# Fitting a minibinder to scallop MyD88

A surface that mixes oily rings with charged side chains and exposed backbone poses an awkward chemical problem. A binder has to cover the oily parts while supplying partners for the polar groups it cuts off from water. The surface here belongs to myeloid differentiation factor 88 (MyD88) from the scallop family, Pectinidae.

Target sequence: MDENEEIETLIKSMEDVKLKSLNNGCRRKIGMLLDPEGSLIPDSDMFNDWGGYAELLNFSQPEIENLKRHKSPTQEMLHLWTTRKYPEPTVGNLIRFLYQLERVDVITDCRNMIERDVKKWKENEKSIEDMYNDPTFRDPNLNATSNPPSRKTPESVPEVEREHEMYYDCFVIYNPDAPDQLDFVKEMSGILEGPEYNLRLFIPWRDYLVGTAMHSVSAAIIEKKCRRCAVILSKSFNNSPAADFQLKFAHALSPGARQKRVIPIVIEKMEVPNILNFVAPAPFYNVGIRHWQWPRVAATIKSELLPDPETWLPEYDAWNIKLDTADITKRELWGVTLATQIYPEEKPVEVPDVDAQRKKHKNKKSGK

Starting binder, 72 residues: MERLKKYLEKALKIIEEALKRFGEGNEVYIDLSVMPNQDDPDDYVVDLNVLFNNGIQVWARFKGDTIYFQVQ

Each effect below rests on how a model rates the interface it predicts, so structures and outcomes alike are computed, not measured.

A script chooses the mutations, and each mutant is compared with the working design, the best so far. At the start, the binder's strands lie across the target's surface around Pro281, while its helix rests near the target's Met131 and Phe137.

## Serine in place of Asn37, glutamate in place of Gln70

Q: The binder's loop residue Asn37 grazes the target's Glu271, and Gln70, on strand 4, rests against the target's Ala280. What do serine and glutamate do here?

A: The calculation favors this mutant, and it becomes the working design. Ser37 still only grazes Glu271, while Glu70 keeps the Ala280 contact and adds a salt bridge to the target's Lys260. The pose shifts, moving the binder's Glu17 away from the like charge of the target's Asp134. The salt bridge is a plausible cause, though this pair cannot separate the two mutations.

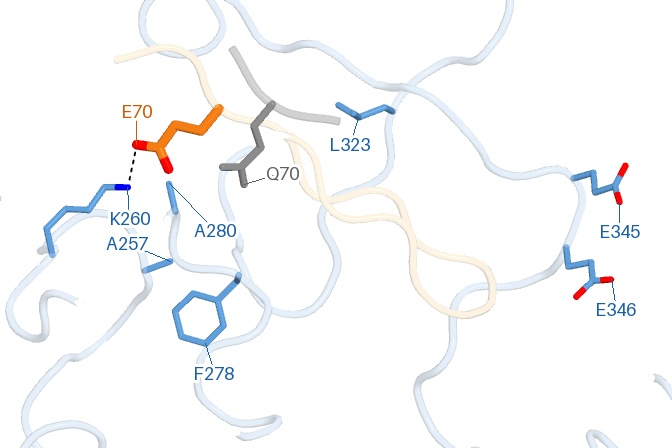
Glutamate in place of Gln70 near Lys260, Phe278 and Ala280, with the old side chain gray, the new one orange and target residues blue. Here and below, any dashes link polar atoms that lie close in one sampled model; some don't hold up in repeat predictions, and the text doesn't count them.

## Serine in place of Asp42

Q: Asp42 sits in a binder loop with no lasting target contact. Does removing its charge matter?

A: The calculation is indifferent, and Asp42 stays. Although the pose shifts, serine finds no partner either, which probably explains the tie.

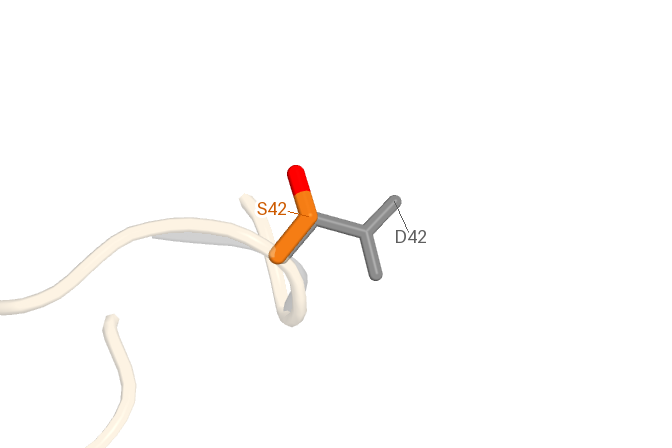
Serine in place of Asp42, old binder overlaid on the new pose, with no target residue near enough to draw.

## Glutamine in place of Arg3, tyrosine in place of Lys6

Q: Neither of these residues in the binder's helix steadily touches the target. How do an amide and an aromatic ring compare?

A: The result is about even, so neither is kept. Gln3 stays out of contact, and Tyr6 leans on the target's Leu323 in a shifted pose, apparently adding too little to matter.

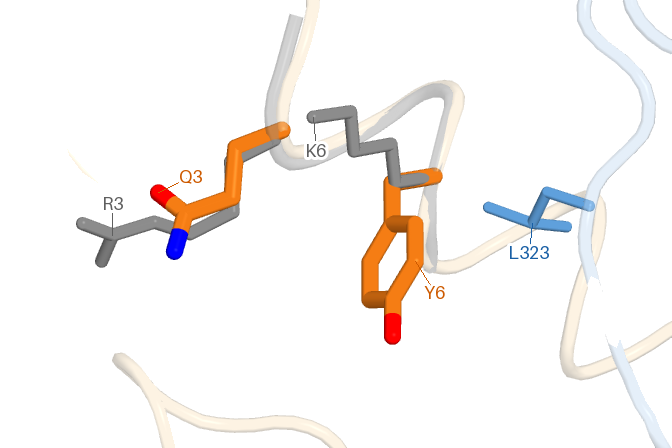
Glutamine in place of Arg3 and tyrosine in place of Lys6, with the target's Leu323 and the old binder overlaid on the new pose.

## Arginine in place of Asn53

Q: Asn53, in a binder loop, lies against the target's Trp292. What does a long, positive side chain do there?

A: Arginine is favored by the calculation and joins the working design. In a different pose, it keeps the Trp292 contact and hydrogen-bonds to the target's His291. Its reach and flat, charged tip may suit the neighboring tryptophan ring.

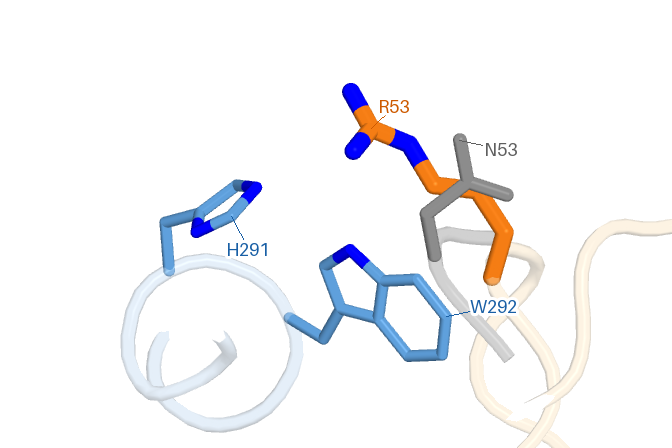
Arginine in place of Asn53 beside the target's His291 and Trp292.

## Histidine in place of Glu17

Q: Glu17, on the binder's helix, has no steady partner at this stage. What comes of trading it for histidine?

A: The calculation sees little difference, and Glu17 remains. The pose changes, but histidine also lacks a lasting contact.

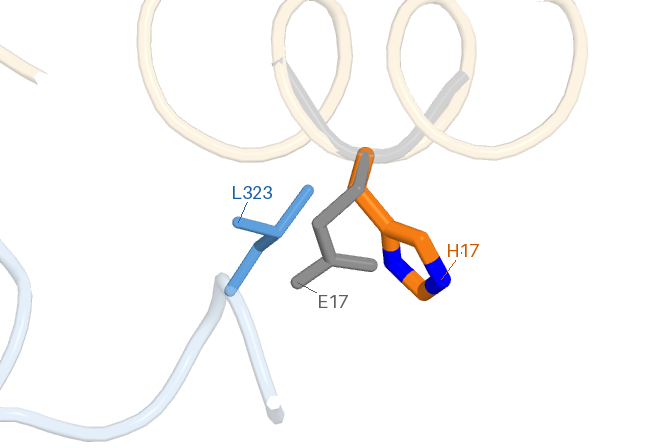
Histidine in place of Glu17, with the target's Leu323 and the old binder overlaid on the new pose.

## Histidine in place of Glu17, glutamate in place of Lys20

Q: Like Glu17, the binder's Lys20 holds on to nothing on the target. What if both helix positions change together?

A: This mutant is neither favored nor disfavored, and it is set aside. The binder sits differently, with His17 against the target's Trp312 and Leu313 and Glu20 unpartnered. The new packing brings no predicted advantage.

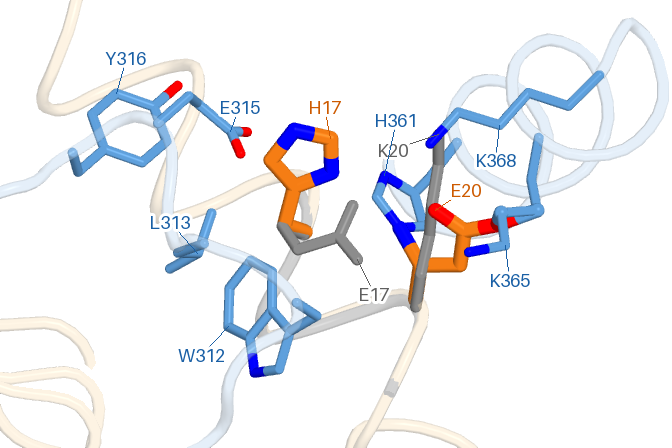
Histidine in place of Glu17 and glutamate in place of Lys20 near the target's Trp312 and Leu313, old binder overlaid on the new pose.

## Tyrosine in place of Gln57

Q: Gln57, on the binder's strand 3, hydrogen-bonds to the backbone of the target's Pro281 and both bonds to and lies along its Arg296. How does tyrosine fare?

A: It comes out level, so Gln57 stays. In a changed pose, tyrosine keeps the Pro281 bond and packs against Pro283 and Arg296, but loses the hydrogen bond to Arg296. The gain and loss may cancel.

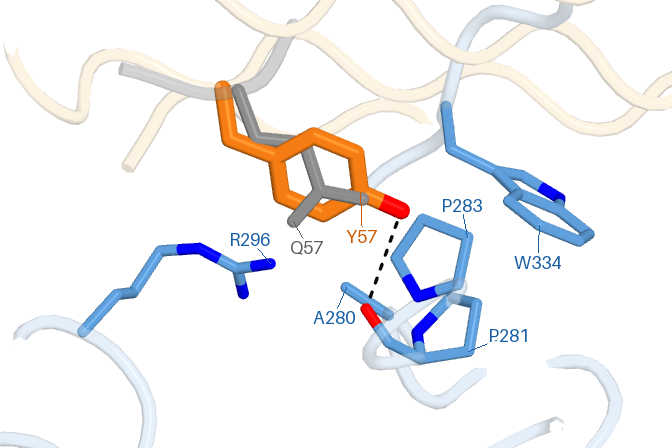
Tyrosine in place of Gln57 among the target's Pro281, Pro283 and Arg296, old binder overlaid on the new pose.

## Tyrosine in place of Leu32, isoleucine in place of Thr66

Q: The binder's Leu32, on strand 1, brushes the target's Lys269, while Thr66, on strand 4, has no steady contact. What does extra bulk do?

A: The calculation has no real preference, and both are dropped. Tyr32 makes no lasting contact, while Ile66 meets the target's Thr329 as the pose shifts. These changes seem peripheral.

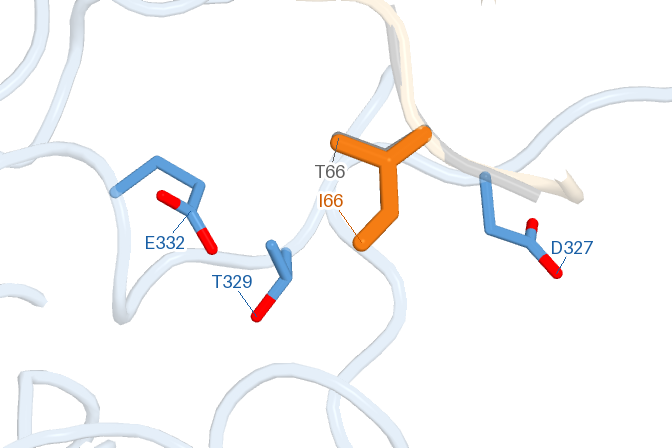
Isoleucine in place of Thr66 near the target's Asp327, Thr329 and Glu332, old binder overlaid on the new pose.

## Aspartate in place of Glu70

Q: The binder's Glu70 pairs with the target's Lys260 and touches its Ala280. What happens when the acid is one carbon shorter?

A: The two rate about the same, and glutamate is retained. In a different pose, Asp70 forms a salt bridge with the target's Arg258 instead. Charge may matter more here than exact length.

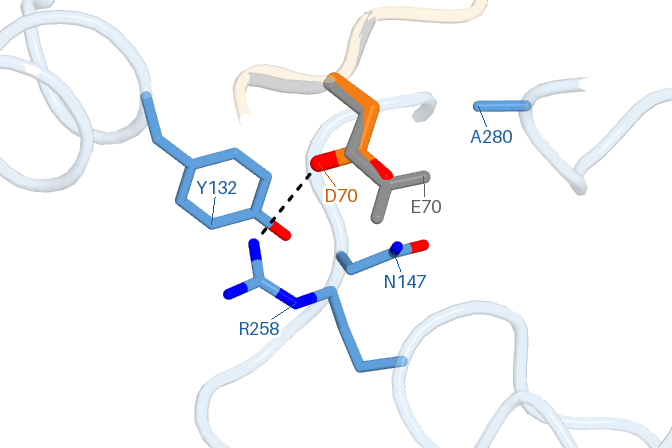
Aspartate in place of Glu70 near the target's Arg258 and Ala280, old binder overlaid on the new pose.

## Aspartate in place of Gly55

Q: The backbone of Gly55, on the binder's strand 3, hydrogen-bonds to the target's Arg296. What does an acidic side chain do beside that arginine?

A: The calculation disfavors it, so glycine stays. The pose changes, the backbone bond disappears, and Asp55 only skims the target's Trp292, Pro295 and Arg296, forming no salt bridge. The spot may need glycine's small size or its unusual backbone freedom.

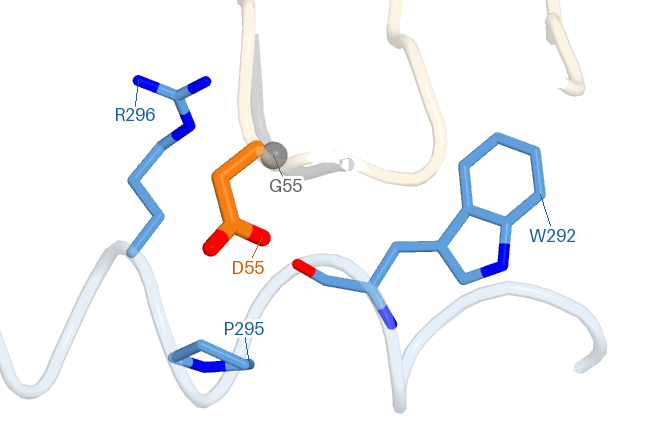
Aspartate in place of Gly55 near the target's Trp292, Pro295 and Arg296, old binder overlaid on the new pose.

## Proline in place of Asp39

Q: Asp39, in a binder loop, hydrogen-bonds to the target's Asn274. How does a rigid proline compare?

A: Proline is disfavored and is not carried forward. It has no steady contact, and the binder sits differently. Its side chain cannot replace the hydrogen bond, and its ring may also distort the loop.

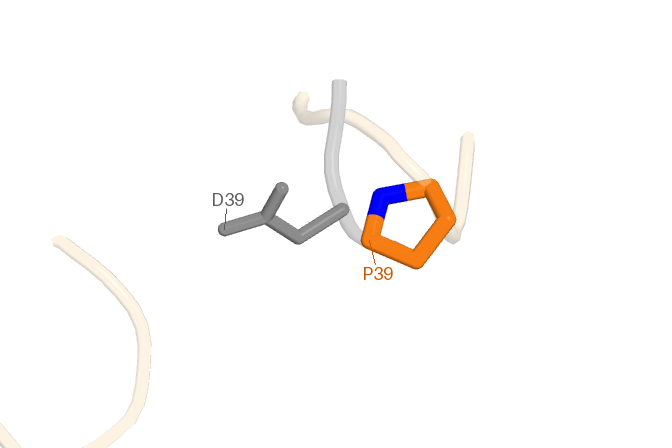
Proline in place of Asp39, old binder overlaid on the new pose, with no target residue close enough to show.

## Valine in place of Lys10, tyrosine in place of Gln57

Q: Lys10, on the binder's helix, has no steady partner, while Gln57 bonds to the target's Pro281 backbone and Arg296. What do valine and tyrosine do together?

A: The pair is favored by the calculation, and both enter the working design. In a new pose, Val10 lightly touches the target's Leu323 and Ile328. Tyr57 keeps the backbone bond and packs against Pro281, Pro283 and Arg296.

Tyrosine alone made no difference, so valine appears to matter, by itself or in combination. Replacing a long, charged side chain with a small, oily one may let the helix settle against this hydrophobic patch.

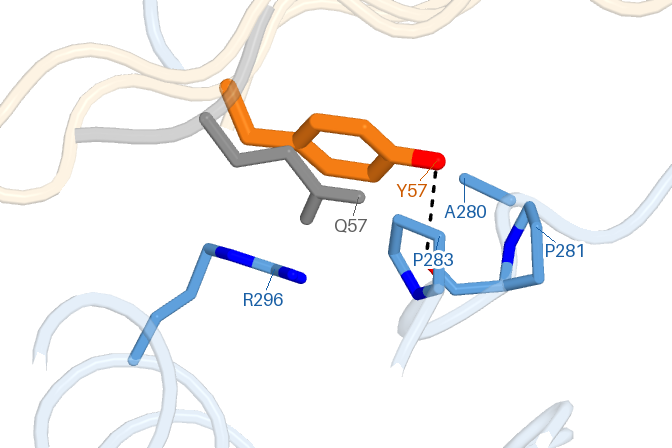
Tyrosine in place of Gln57 with the target's Ala280, Pro281, Pro283 and Arg296.

## Glycine in place of Asp65

Q: The binder's loop residue Asp65 now shares a backbone-to-backbone hydrogen bond with the target's Leu323. Does its side chain matter?

A: Glycine is disfavored, and Asp65 remains. The backbone bond survives, but the binder's Tyr68 and Phe69 lose their packing against the target's Asn320 and Ile321. Farther off, the binder's Gln38 loses a hydrogen bond and its Asp39 nears the like-charged Glu271 of the target. A floppier loop may hold strand 4 less precisely.

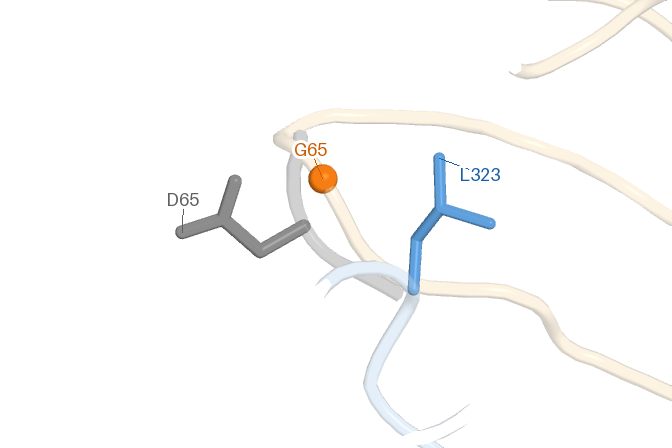
Glycine in place of Asp65 beside the target's Leu323, old binder overlaid on the new pose.

## Tyrosine in place of Val10 and of Leu51

Q: The binder's Val10 brushes the target's Leu323 and Ile328, and Leu51, on strand 2, sits against its Pro283 and Gln293. What do two large rings do?

A: The calculation strongly disfavors this mutant, which is discarded. Tyr10 packs against both of valine's neighbors and bonds to the Leu323 backbone, while Tyr51 additionally reaches the target's Ile289 and Trp292. But the pose shifts, and the binder's Tyr29, Asp31 and Asn49 lose packing against the target's Trp292, Tyr285 and Pro283, respectively. The added bulk may pry the strands away, though neither ring can be blamed alone.

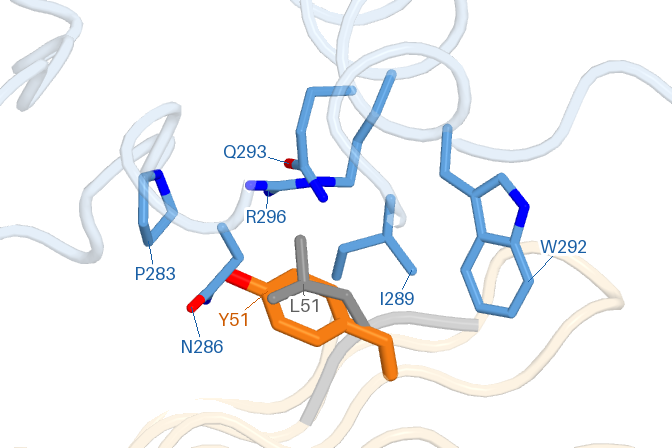
Tyrosine in place of Leu51 among the target's Pro283, Ile289, Trp292 and Gln293.

## Asparagine in place of Ser37, serine in place of Arg53

Q: In the binder's loops, Ser37 grazes the target's Glu271 and Arg53 now touches just its Trp292. How does this pair of mutations fare?

A: It is disfavored, leaving the working design unchanged. Asn37 has no lasting contact, and Ser53 still touches Trp292. As the pose shifts, the binder's helix gives up packing on the target's Leu323 and Ile328, though some new contacts form. Losing arginine is the likelier cause, given its earlier advantage over asparagine, but position 37 may contribute.

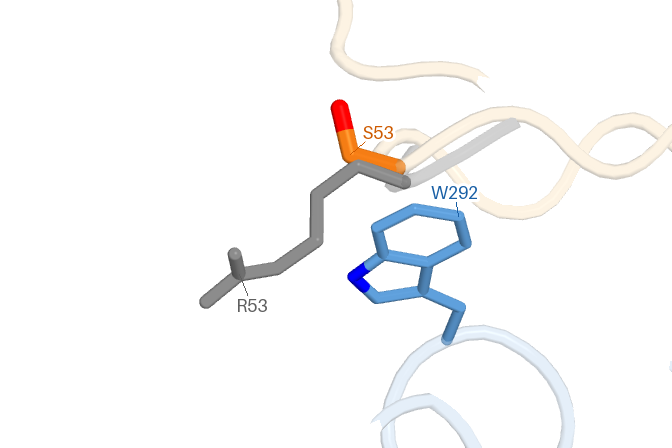
Serine in place of Arg53 beside the target's Trp292, old binder overlaid on the new pose.

## Glutamine in place of Glu70

Q: The binder's Glu70 now pairs with the target's Lys260, hydrogen-bonds to its Thr337 and packs against its Ala280 and Trp319. What does a neutral side chain of similar shape do?

A: The calculation disfavors glutamine, so glutamate stays. Only the Ala280 contact survives, and in the shifted pose the binder's helix loses packing on the target's Ile328 and Trp334. Since aspartate was tolerated earlier, negative charge is probably what counts.

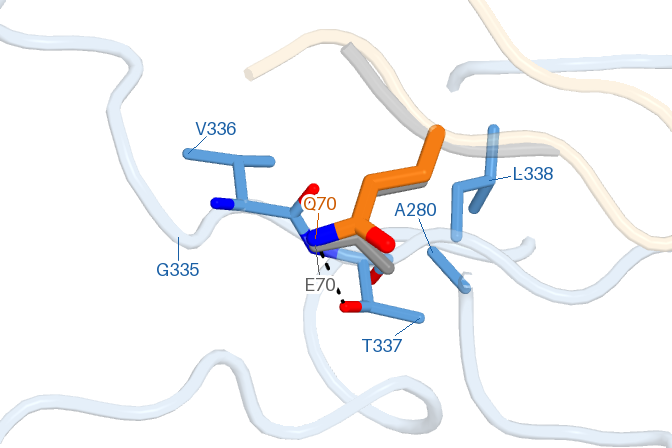
Glutamine in place of Glu70 near the target's Ala280, Val336 and Thr337, old binder overlaid on the new pose.

## The resulting design

The best design overall carries Val10, Ser37, Arg53, Tyr57 and Glu70. The calculation strongly favors it over the start, and its interface is predicted with confidence. Its helix now lies on the target's Leu323, Ile328 and Trp334.

Final sequence: MERLKKYLEVALKIIEEALKRFGEGNEVYIDLSVMPSQDDPDDYVVDLNVLFRNGIYVWARFKGDTIYFEVQ

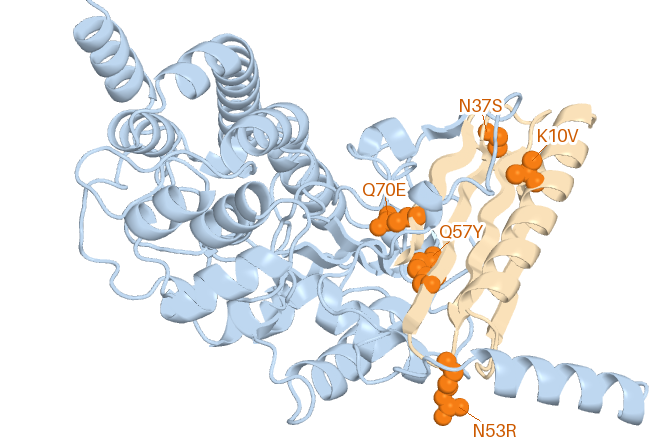
The whole final complex, target pale blue and binder pale orange, with side chains that differ from the start as orange spheres.

## What this target wants from a binder

The predictions favor an acid at binder position 70, facing the target's Lys260, and arginine at 53, beside its Trp292. They also favor small, oily Val10 together with aromatic Tyr57, which covers the target's Pro281 and Pro283.

Much of the modelled interface rests on binder residues never varied here. Tyr29, Trp59 and Tyr68 supply aromatic packing, while Phe22 and Phe69 meet the target's Trp334. Asp31 and Lys63 pair with the target's Lys269 and Glu271, and the backbones of Ile67 and Val71 bond to its Ile321 and Thr337.

The predictions favor keeping Gly55, Asp39 and Asp65 in the binder, where aspartate, proline and glycine, respectively, each do worse. They also weigh against neutralizing position 70 and, most heavily, against placing tyrosines at both 10 and 51. Added contacts seem to help only when the surrounding interface stays seated.